The target is a YdhG-like domain-containing protein from Bacillaceae.

Target sequence: MHSDVQLYFQKTKGIHLEDMQMLRHKILTALPEAKEGFEYGFPVYYMDGEPLVGYASRQKGLMFYVMDPSIVAAYHEELSTRITGKTCIIIKENSHTSKQTILRCIDKMLKDLKNKHVL

Starting minibinder: MARRRRRRRIKLTKEDREAIGAQVGEGFAKMLEGMTDEELLDWLEDAFGPEFADPDRIEELLREWKRQQQ

Structure prediction before any mutation:
């Protein structure tokens, strides 16, 4: 684990900590060649020197970032208001979108990113 | 409903966003372009320090970055 990421996890409130650990596991499992970094205040994951994804604990919720908006756009109908802007996914269920659905879409985004960058 | 919380720098111009984008690596620029103004302002505070919760300090930063674009 990158040392600044470890420090970030130590500072994060318990409610987001378990979800951040899960996101980190999902990222490294789906993108085994990715390099873990810490940039602009949050954990970031790189392939071939290019940042691909990251996550940050915010007041509104745990945010998942995808550096390529075209990857996120494919899930707009399924995620609806769980996507904010074009590149941010809030890991927080609402009355229409379960946390399970959000996490499943994130798994698919990671697979799409792997396919785009490995092939 | 147009209920707006008063925010000193809630609207970022295209020029502001271009200046911010020029300060980050190319790989981050699309992420920042995809953020709302609120998300981007929160990110600036997190990335550059708590003093940038102050709109006047954000304005100074953006002016300096715009000068660097010349």

All structures and effects on binding here are computed estimates, and none has been tested by experiment.

The first round changes binder Thr36 to Ile, and I'd call it a big winner for predicted binding. This loop residue only grazes target Gly85, before and after, while binder Phe28 loses its contact with target Tyr46. The contacts therefore do not explain the gain, though a nonpolar side chain may suit the loop better. The Ile36 design becomes the reference, the best design so far, on which new substitutions are made and judged.

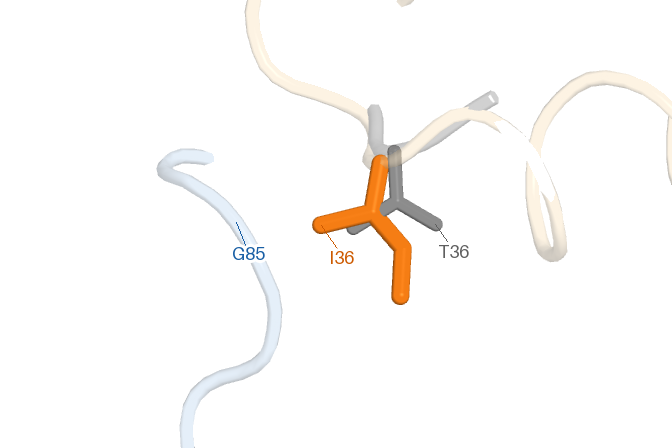
Thr36 to Ile beside target Gly85, with the old side chain in gray, the new one in orange and the target in blue. The close-ups each come from a single predicted structure, whose polar contacts are dashed; only those that persist from model to model count as bonds in the text.

Changing binder Ile36 to Gln is predicted to leave the hold on the target far looser than the reference's. Glutamine merely brushes target Thr84 and Gly85. Elsewhere, binder Gly25 loses its backbone hydrogen bond to target Tyr40, and binder Lys30 leaves target Pro69. Position 36 may thus act indirectly, through the way the binder sits. Ile36 stays.

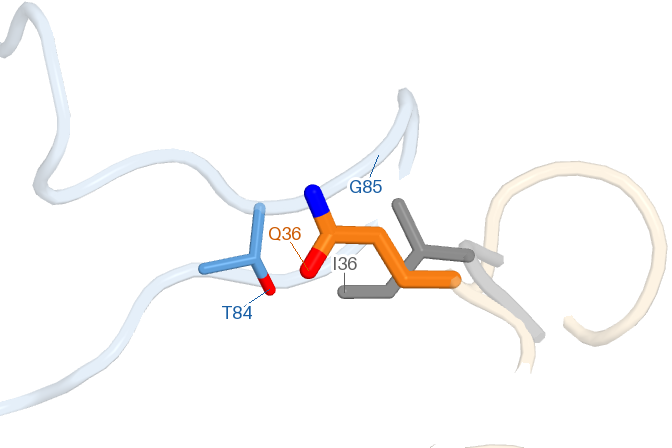
Ile36 to Gln, with target Thr84 and Gly85.

The variant with binder Gly25 to Val is expected to bind much less strongly. The backbone of this loop glycine hydrogen-bonds to target Tyr40, whereas valine finds no lasting contact, the binder shifts, and its Lys30 comes off target Pro69. A branched side chain may be incompatible with the local backbone shape, and the substitution is dropped.

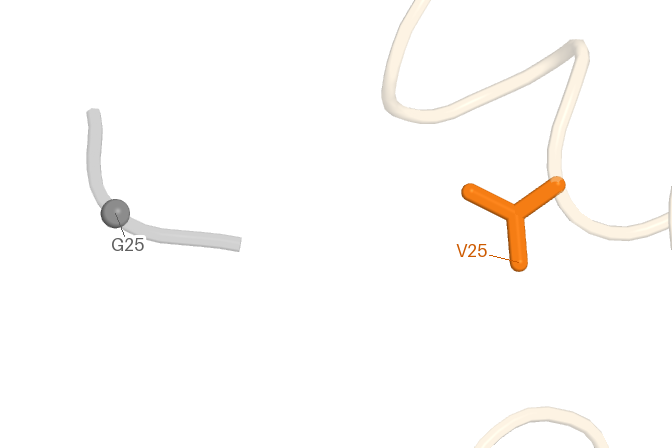
Gly25 to Val, with the old binder laid onto the new pose and no target residue near enough to draw.

For binder Phe28 to Glu, in helix 3, we'd expect binding to be far weaker than the reference's. The phenyl ring lies against target Glu39, Tyr40, Val44, Pro51 and Met67. Glutamate keeps the Tyr40 contact and adds a hydrogen bond to target Tyr46, but gives up the other packing and brings a negative charge close to target Glu39. New hydrogen bonds apparently cannot pay for lost hydrophobic contact and charge repulsion, so Phe28 remains.

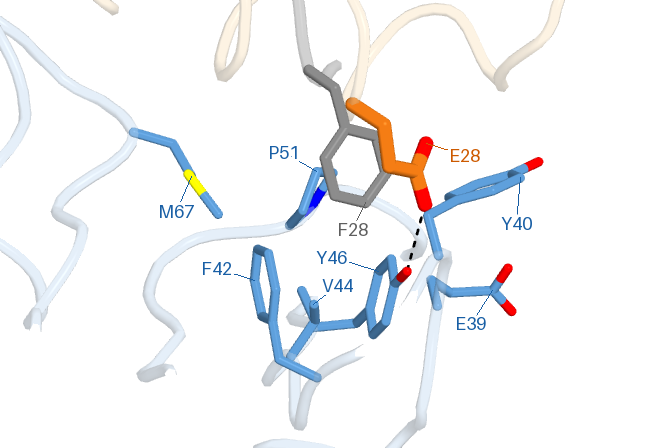
Phe28 to Glu among target Glu39, Tyr40, Phe42, Val44, Tyr46, Pro51 and Met67.

With binder Gly34 to Ser, also in helix 3, the modeled interface is much worse than the reference's. Glycine makes a backbone-to-backbone hydrogen bond with target Lys86. Serine instead rests against that lysine and hydrogen-bonds to target Thr87. The likely lesson is that even a small side chain can interfere where two backbones meet. Gly34 is kept.

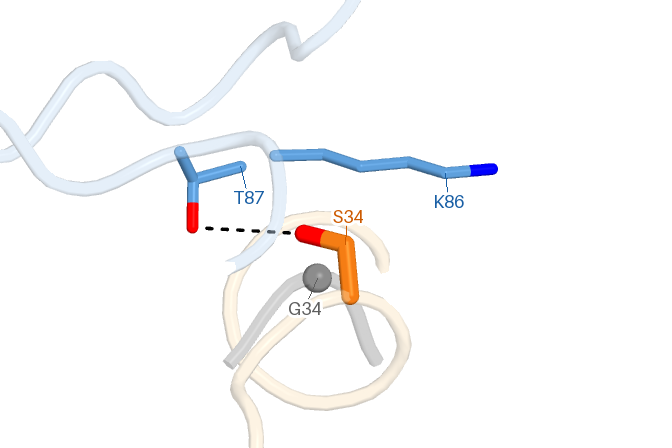
Gly34 to Ser, with target Lys86 and Thr87.

The next round evaluates binder Lys30 to Ser together with Ala47 to Trp, and the result is predicted to be a far looser binder. In the reference, Lys30 in helix 3 leans on target Pro69, and Ala47 in helix 4 on target Tyr40. The variant cannot be placed reliably on the target, so its contacts are unknown. Tryptophan may be too bulky for alanine's place, but neither substitution can be blamed alone, and both are dropped.

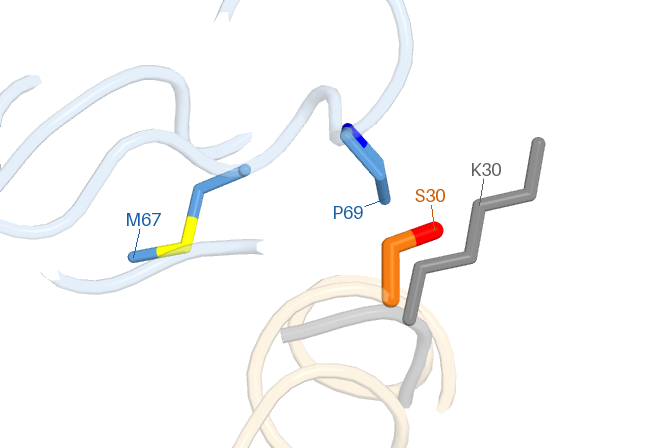
Lys30 to Ser, with target Met67 and Pro69.

I'd call the binder pair Gly27 to Tyr and Ile36 to Leu a heavy loser for predicted binding. Gly27, in helix 3, only skims target Glu50, Pro51 and Met67, while tyrosine packs against the first two and hydrogen-bonds to Glu50. Leucine settles against target Gly85. However, target Tyr40 loses both its hydrogen bond with binder Gly25 and its packing with binder Phe48. Local gains may come at the cost of more valuable contacts elsewhere, and the pair is not carried forward.

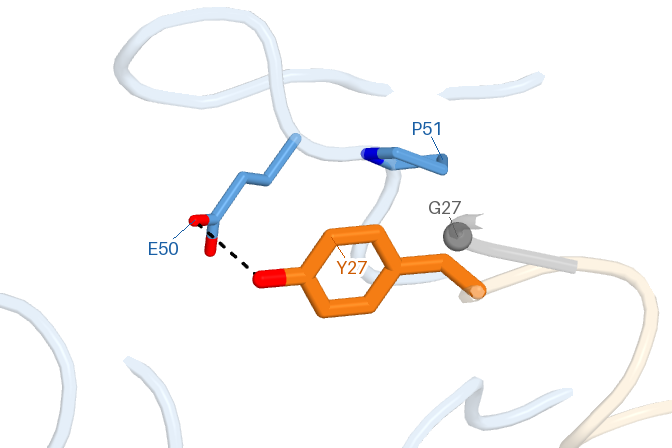
Gly27 to Tyr, with target Glu50 and Pro51.

Binder Met31 to Val, in helix 3, leaves the computed grip on the target much looser. Methionine reaches target Phe42, Tyr65 and Met67, and its backbone hydrogen-bonds to target Thr87. Valine touches only target Pro51 and Met67, both of which binder Phe28 loses, and the bond from binder Gly25 to target Tyr40 also goes. New contacts, including a salt bridge from binder Glu38 to target Lys60, do not compensate. Valine seems to lack the reach and flexibility of Met31, which stays.

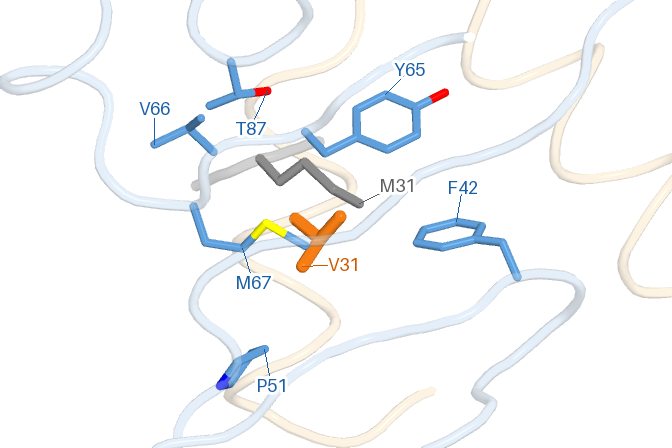
Met31 to Val among target Phe42, Pro51, Tyr65, Val66, Met67 and Thr87.

The variant with binder Glu39 to Ser, in helix 4, is predicted to bind far less strongly. In the reference, this glutamate forms salt bridges with target Arg58 and Lys60 and a hydrogen bond with target Tyr65. With serine, no dependable binding arrangement emerges. This positively charged patch probably needs an acidic partner, and the reference is unchanged.

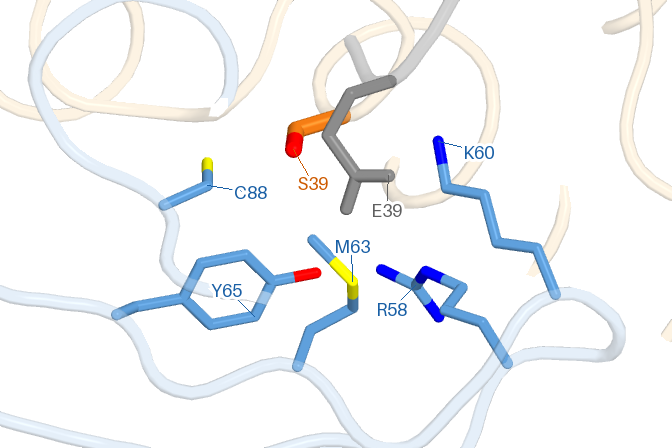
Glu39 to Ser, laid onto the earlier design's pose, with target Arg58, Lys60, Met63, Tyr65 and Cys88.

For binder Gly34 to Asp, we'd expect much weaker binding than the reference's. Glycine supplies the backbone hydrogen bond with target Lys86, while the aspartate variant's position on the target is uncertain. Taken with the serine result at position 34, this suggests that the close approach leaves little room for a side chain. Glycine is retained.

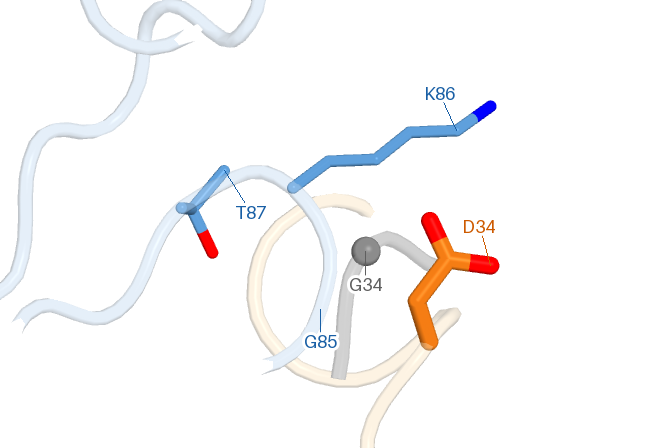
Gly34 to Asp, with target Gly85, Lys86 and Thr87.

With binder Gly25 to Ser and Glu39 to Asp together, the modeled interface is better than the reference's. Serine preserves the backbone hydrogen bond to target Tyr40 that valine lost, so a small, unbranched side chain appears acceptable there. The shorter aspartate keeps the salt bridge with target Lys60, gives up the links to target Arg58 and Tyr65, and hydrogen-bonds to target Thr84. Binder Asp42 now lies against target Arg58. Credit cannot be divided between the substitutions, and both enter the new reference.

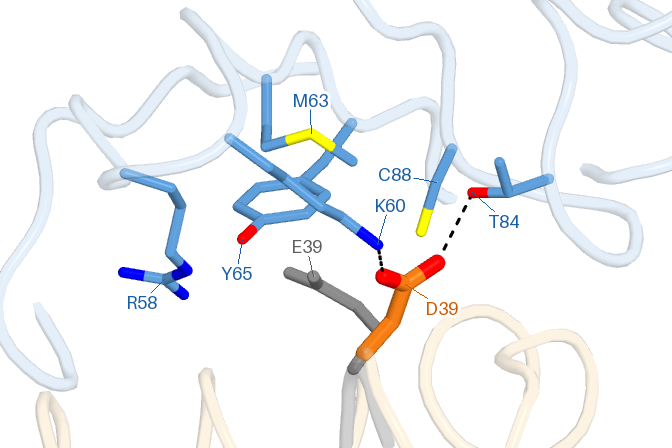
Glu39 to Asp, with target Arg58, Lys60, Met63, Tyr65, Thr84 and Cys88.

Binder Met35 to Ser is evaluated next, giving a design expected to bind far more loosely than the reference. This loop methionine nestles against target Tyr65 and Cys88, and with serine the complex can no longer be modeled with confidence. A short polar group presumably cannot replace that hydrophobic packing, so Met35 stays.

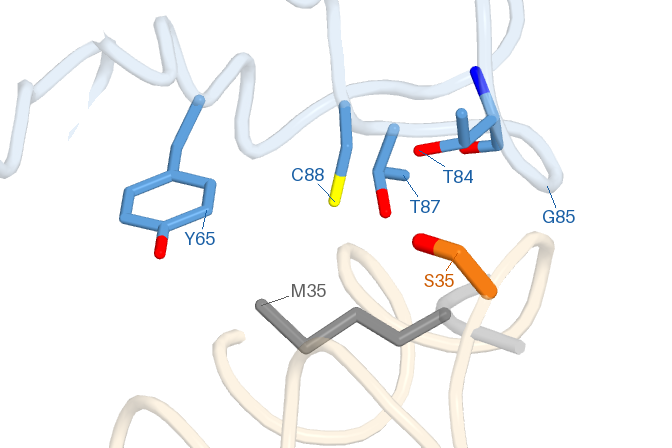
Met35 to Ser, laid onto the earlier design's pose, with target Tyr65, Thr84, Gly85, Thr87 and Cys88.

I'd call binder Glu33 to Ala roughly neutral for predicted binding. Although the position lies in helix 3 among interface residues, neither side chain makes a persistent contact with the target, which is probably why removing the charge matters little. The reference keeps Glu33.

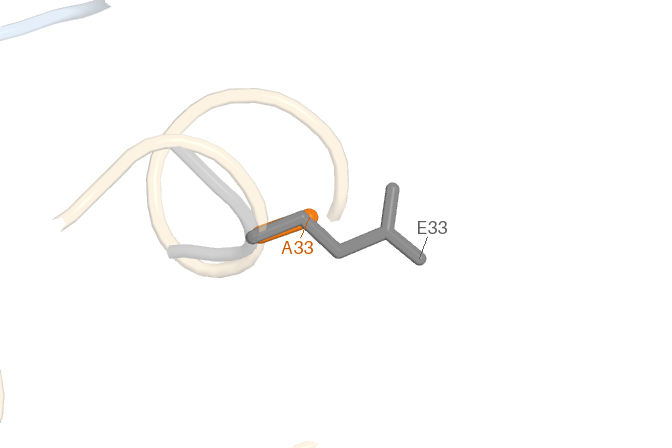
Glu33 to Ala, with no target residue near enough to draw.

Changing binder Met31 to Tyr is predicted to loosen the hold on the target greatly. Tyrosine keeps the packing against target Tyr65 and Met67 and adds target Phe42. Yet the backbone hydrogen bond to target Thr87 disappears, as it did with valine, and binder Lys30 parts from target Pro69. Flexible methionine may fill this site while leaving the backbone well placed, which neither replacement manages. Met31 remains.

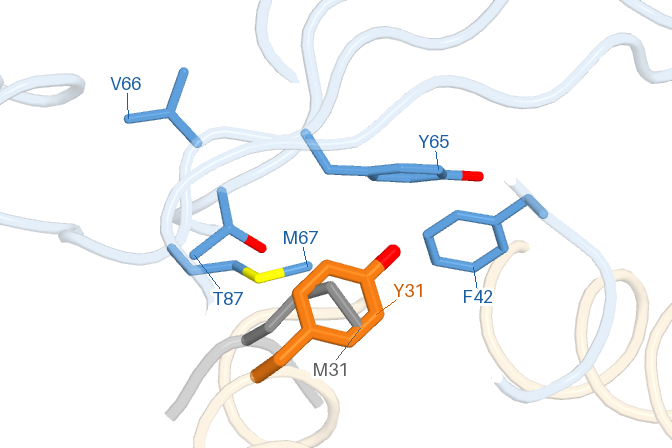
Met31 to Tyr among target Phe42, Tyr65, Val66, Met67 and Thr87.

The variant combining binder Ile10 to Arg, in a loop, with Glu60 to Ala, in helix 5, is computed to bind much less strongly. Neither position steadily touches the target, before or after. Binder Glu38 gains a salt bridge with target Lys60 and binder Lys30 loses target Pro69, which hardly explains so large a drop. An effect on the binder's own fold is possible, and both substitutions are discarded.

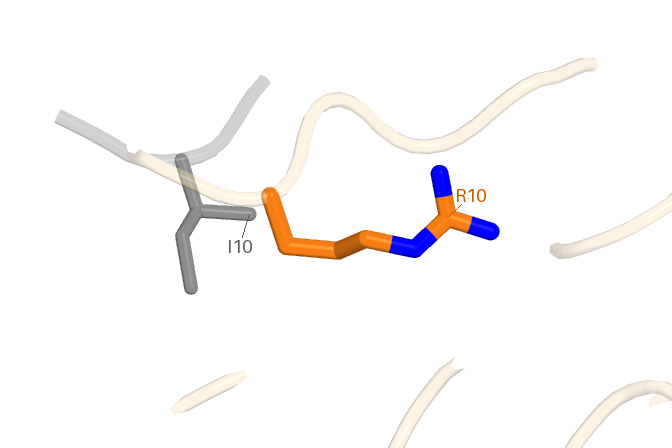
Ile10 to Arg, with no target residue close enough to show.

For binder Met31 to Phe together with Met35 to Pro, we'd expect binding far weaker than the reference's. Between them, the methionines cover target Tyr65, Met67 and Cys88, and the Met31 backbone bonds to target Thr87. The variant has no trustworthy placement from which to read contacts. A rigid ring, a proline-constrained loop or both could be responsible, and the methionines are kept.

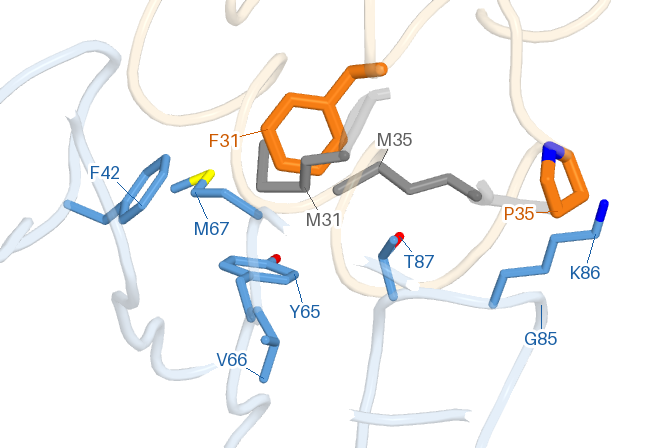
Met31 to Phe and Met35 to Pro, laid onto the earlier design's pose, with target residues including Phe42, Tyr65, Met67 and Thr87.

With binder Trp43 to Phe, in helix 4, the predicted interface is better than the reference's. Tryptophan contacts target Tyr40, Phe42 and Tyr65. Phenylalanine keeps the first two, and binder Asp39 gains packing against target Cys88. The smaller ring may let the helix sit more comfortably on this aromatic surface, even though it touches less of it. Phe43 is carried forward.

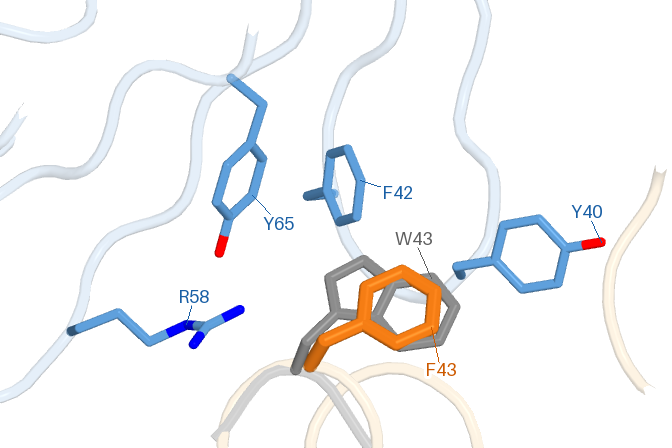
Trp43 to Phe, with target Tyr40, Phe42, Arg58 and Tyr65.

The best design overall carries Gly25 to Ser, Thr36 to Ile, Glu39 to Asp and Trp43 to Phe. Its interface is modeled with confidence, and it is predicted to bind far better than the starting design.

Final sequence: MARRRRRRRIKLTKEDREAIGAQVSEGFAKMLEGMIDEDLLDFLEDAFGPEFADPDRIEELLREWKRQQQ

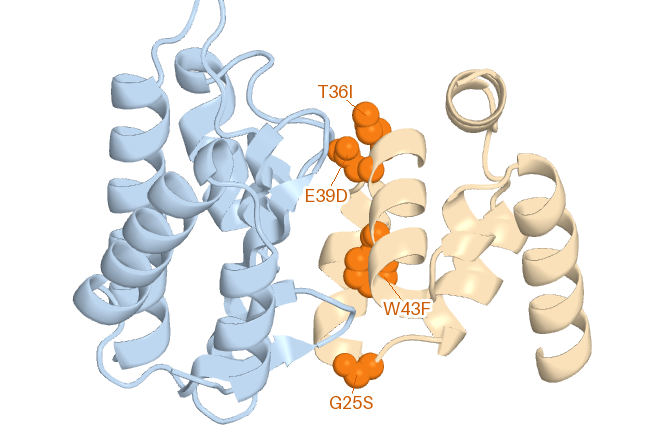
The final complex, with the target in pale blue, the binder in pale orange and the side chains that differ from the start as orange spheres.

Against this target, the predictions favor a hydrophobic center. Binder Phe28 covers target Tyr40, Val44, Pro51 and Met67, while flexible methionines at binder positions 31 and 35 meet around target Tyr65. At binder position 43, phenylalanine is preferred to tryptophan against target Tyr40 and Phe42. At position 36, isoleucine is preferred to threonine or glutamine, despite little direct contact.

Around that center, they favor small residues where the backbone makes hydrogen bonds: glycine at binder position 34 for target Lys86, and serine or glycine at 25 for target Tyr40. Acidic side chains at binder positions 39 and 46 pair with target Lys60 and Arg58, respectively. The predictions argue against a negative charge at binder position 28, valine at 25, a side chain at 34, branched or aromatic replacements at 31, and serine at 35 or 39.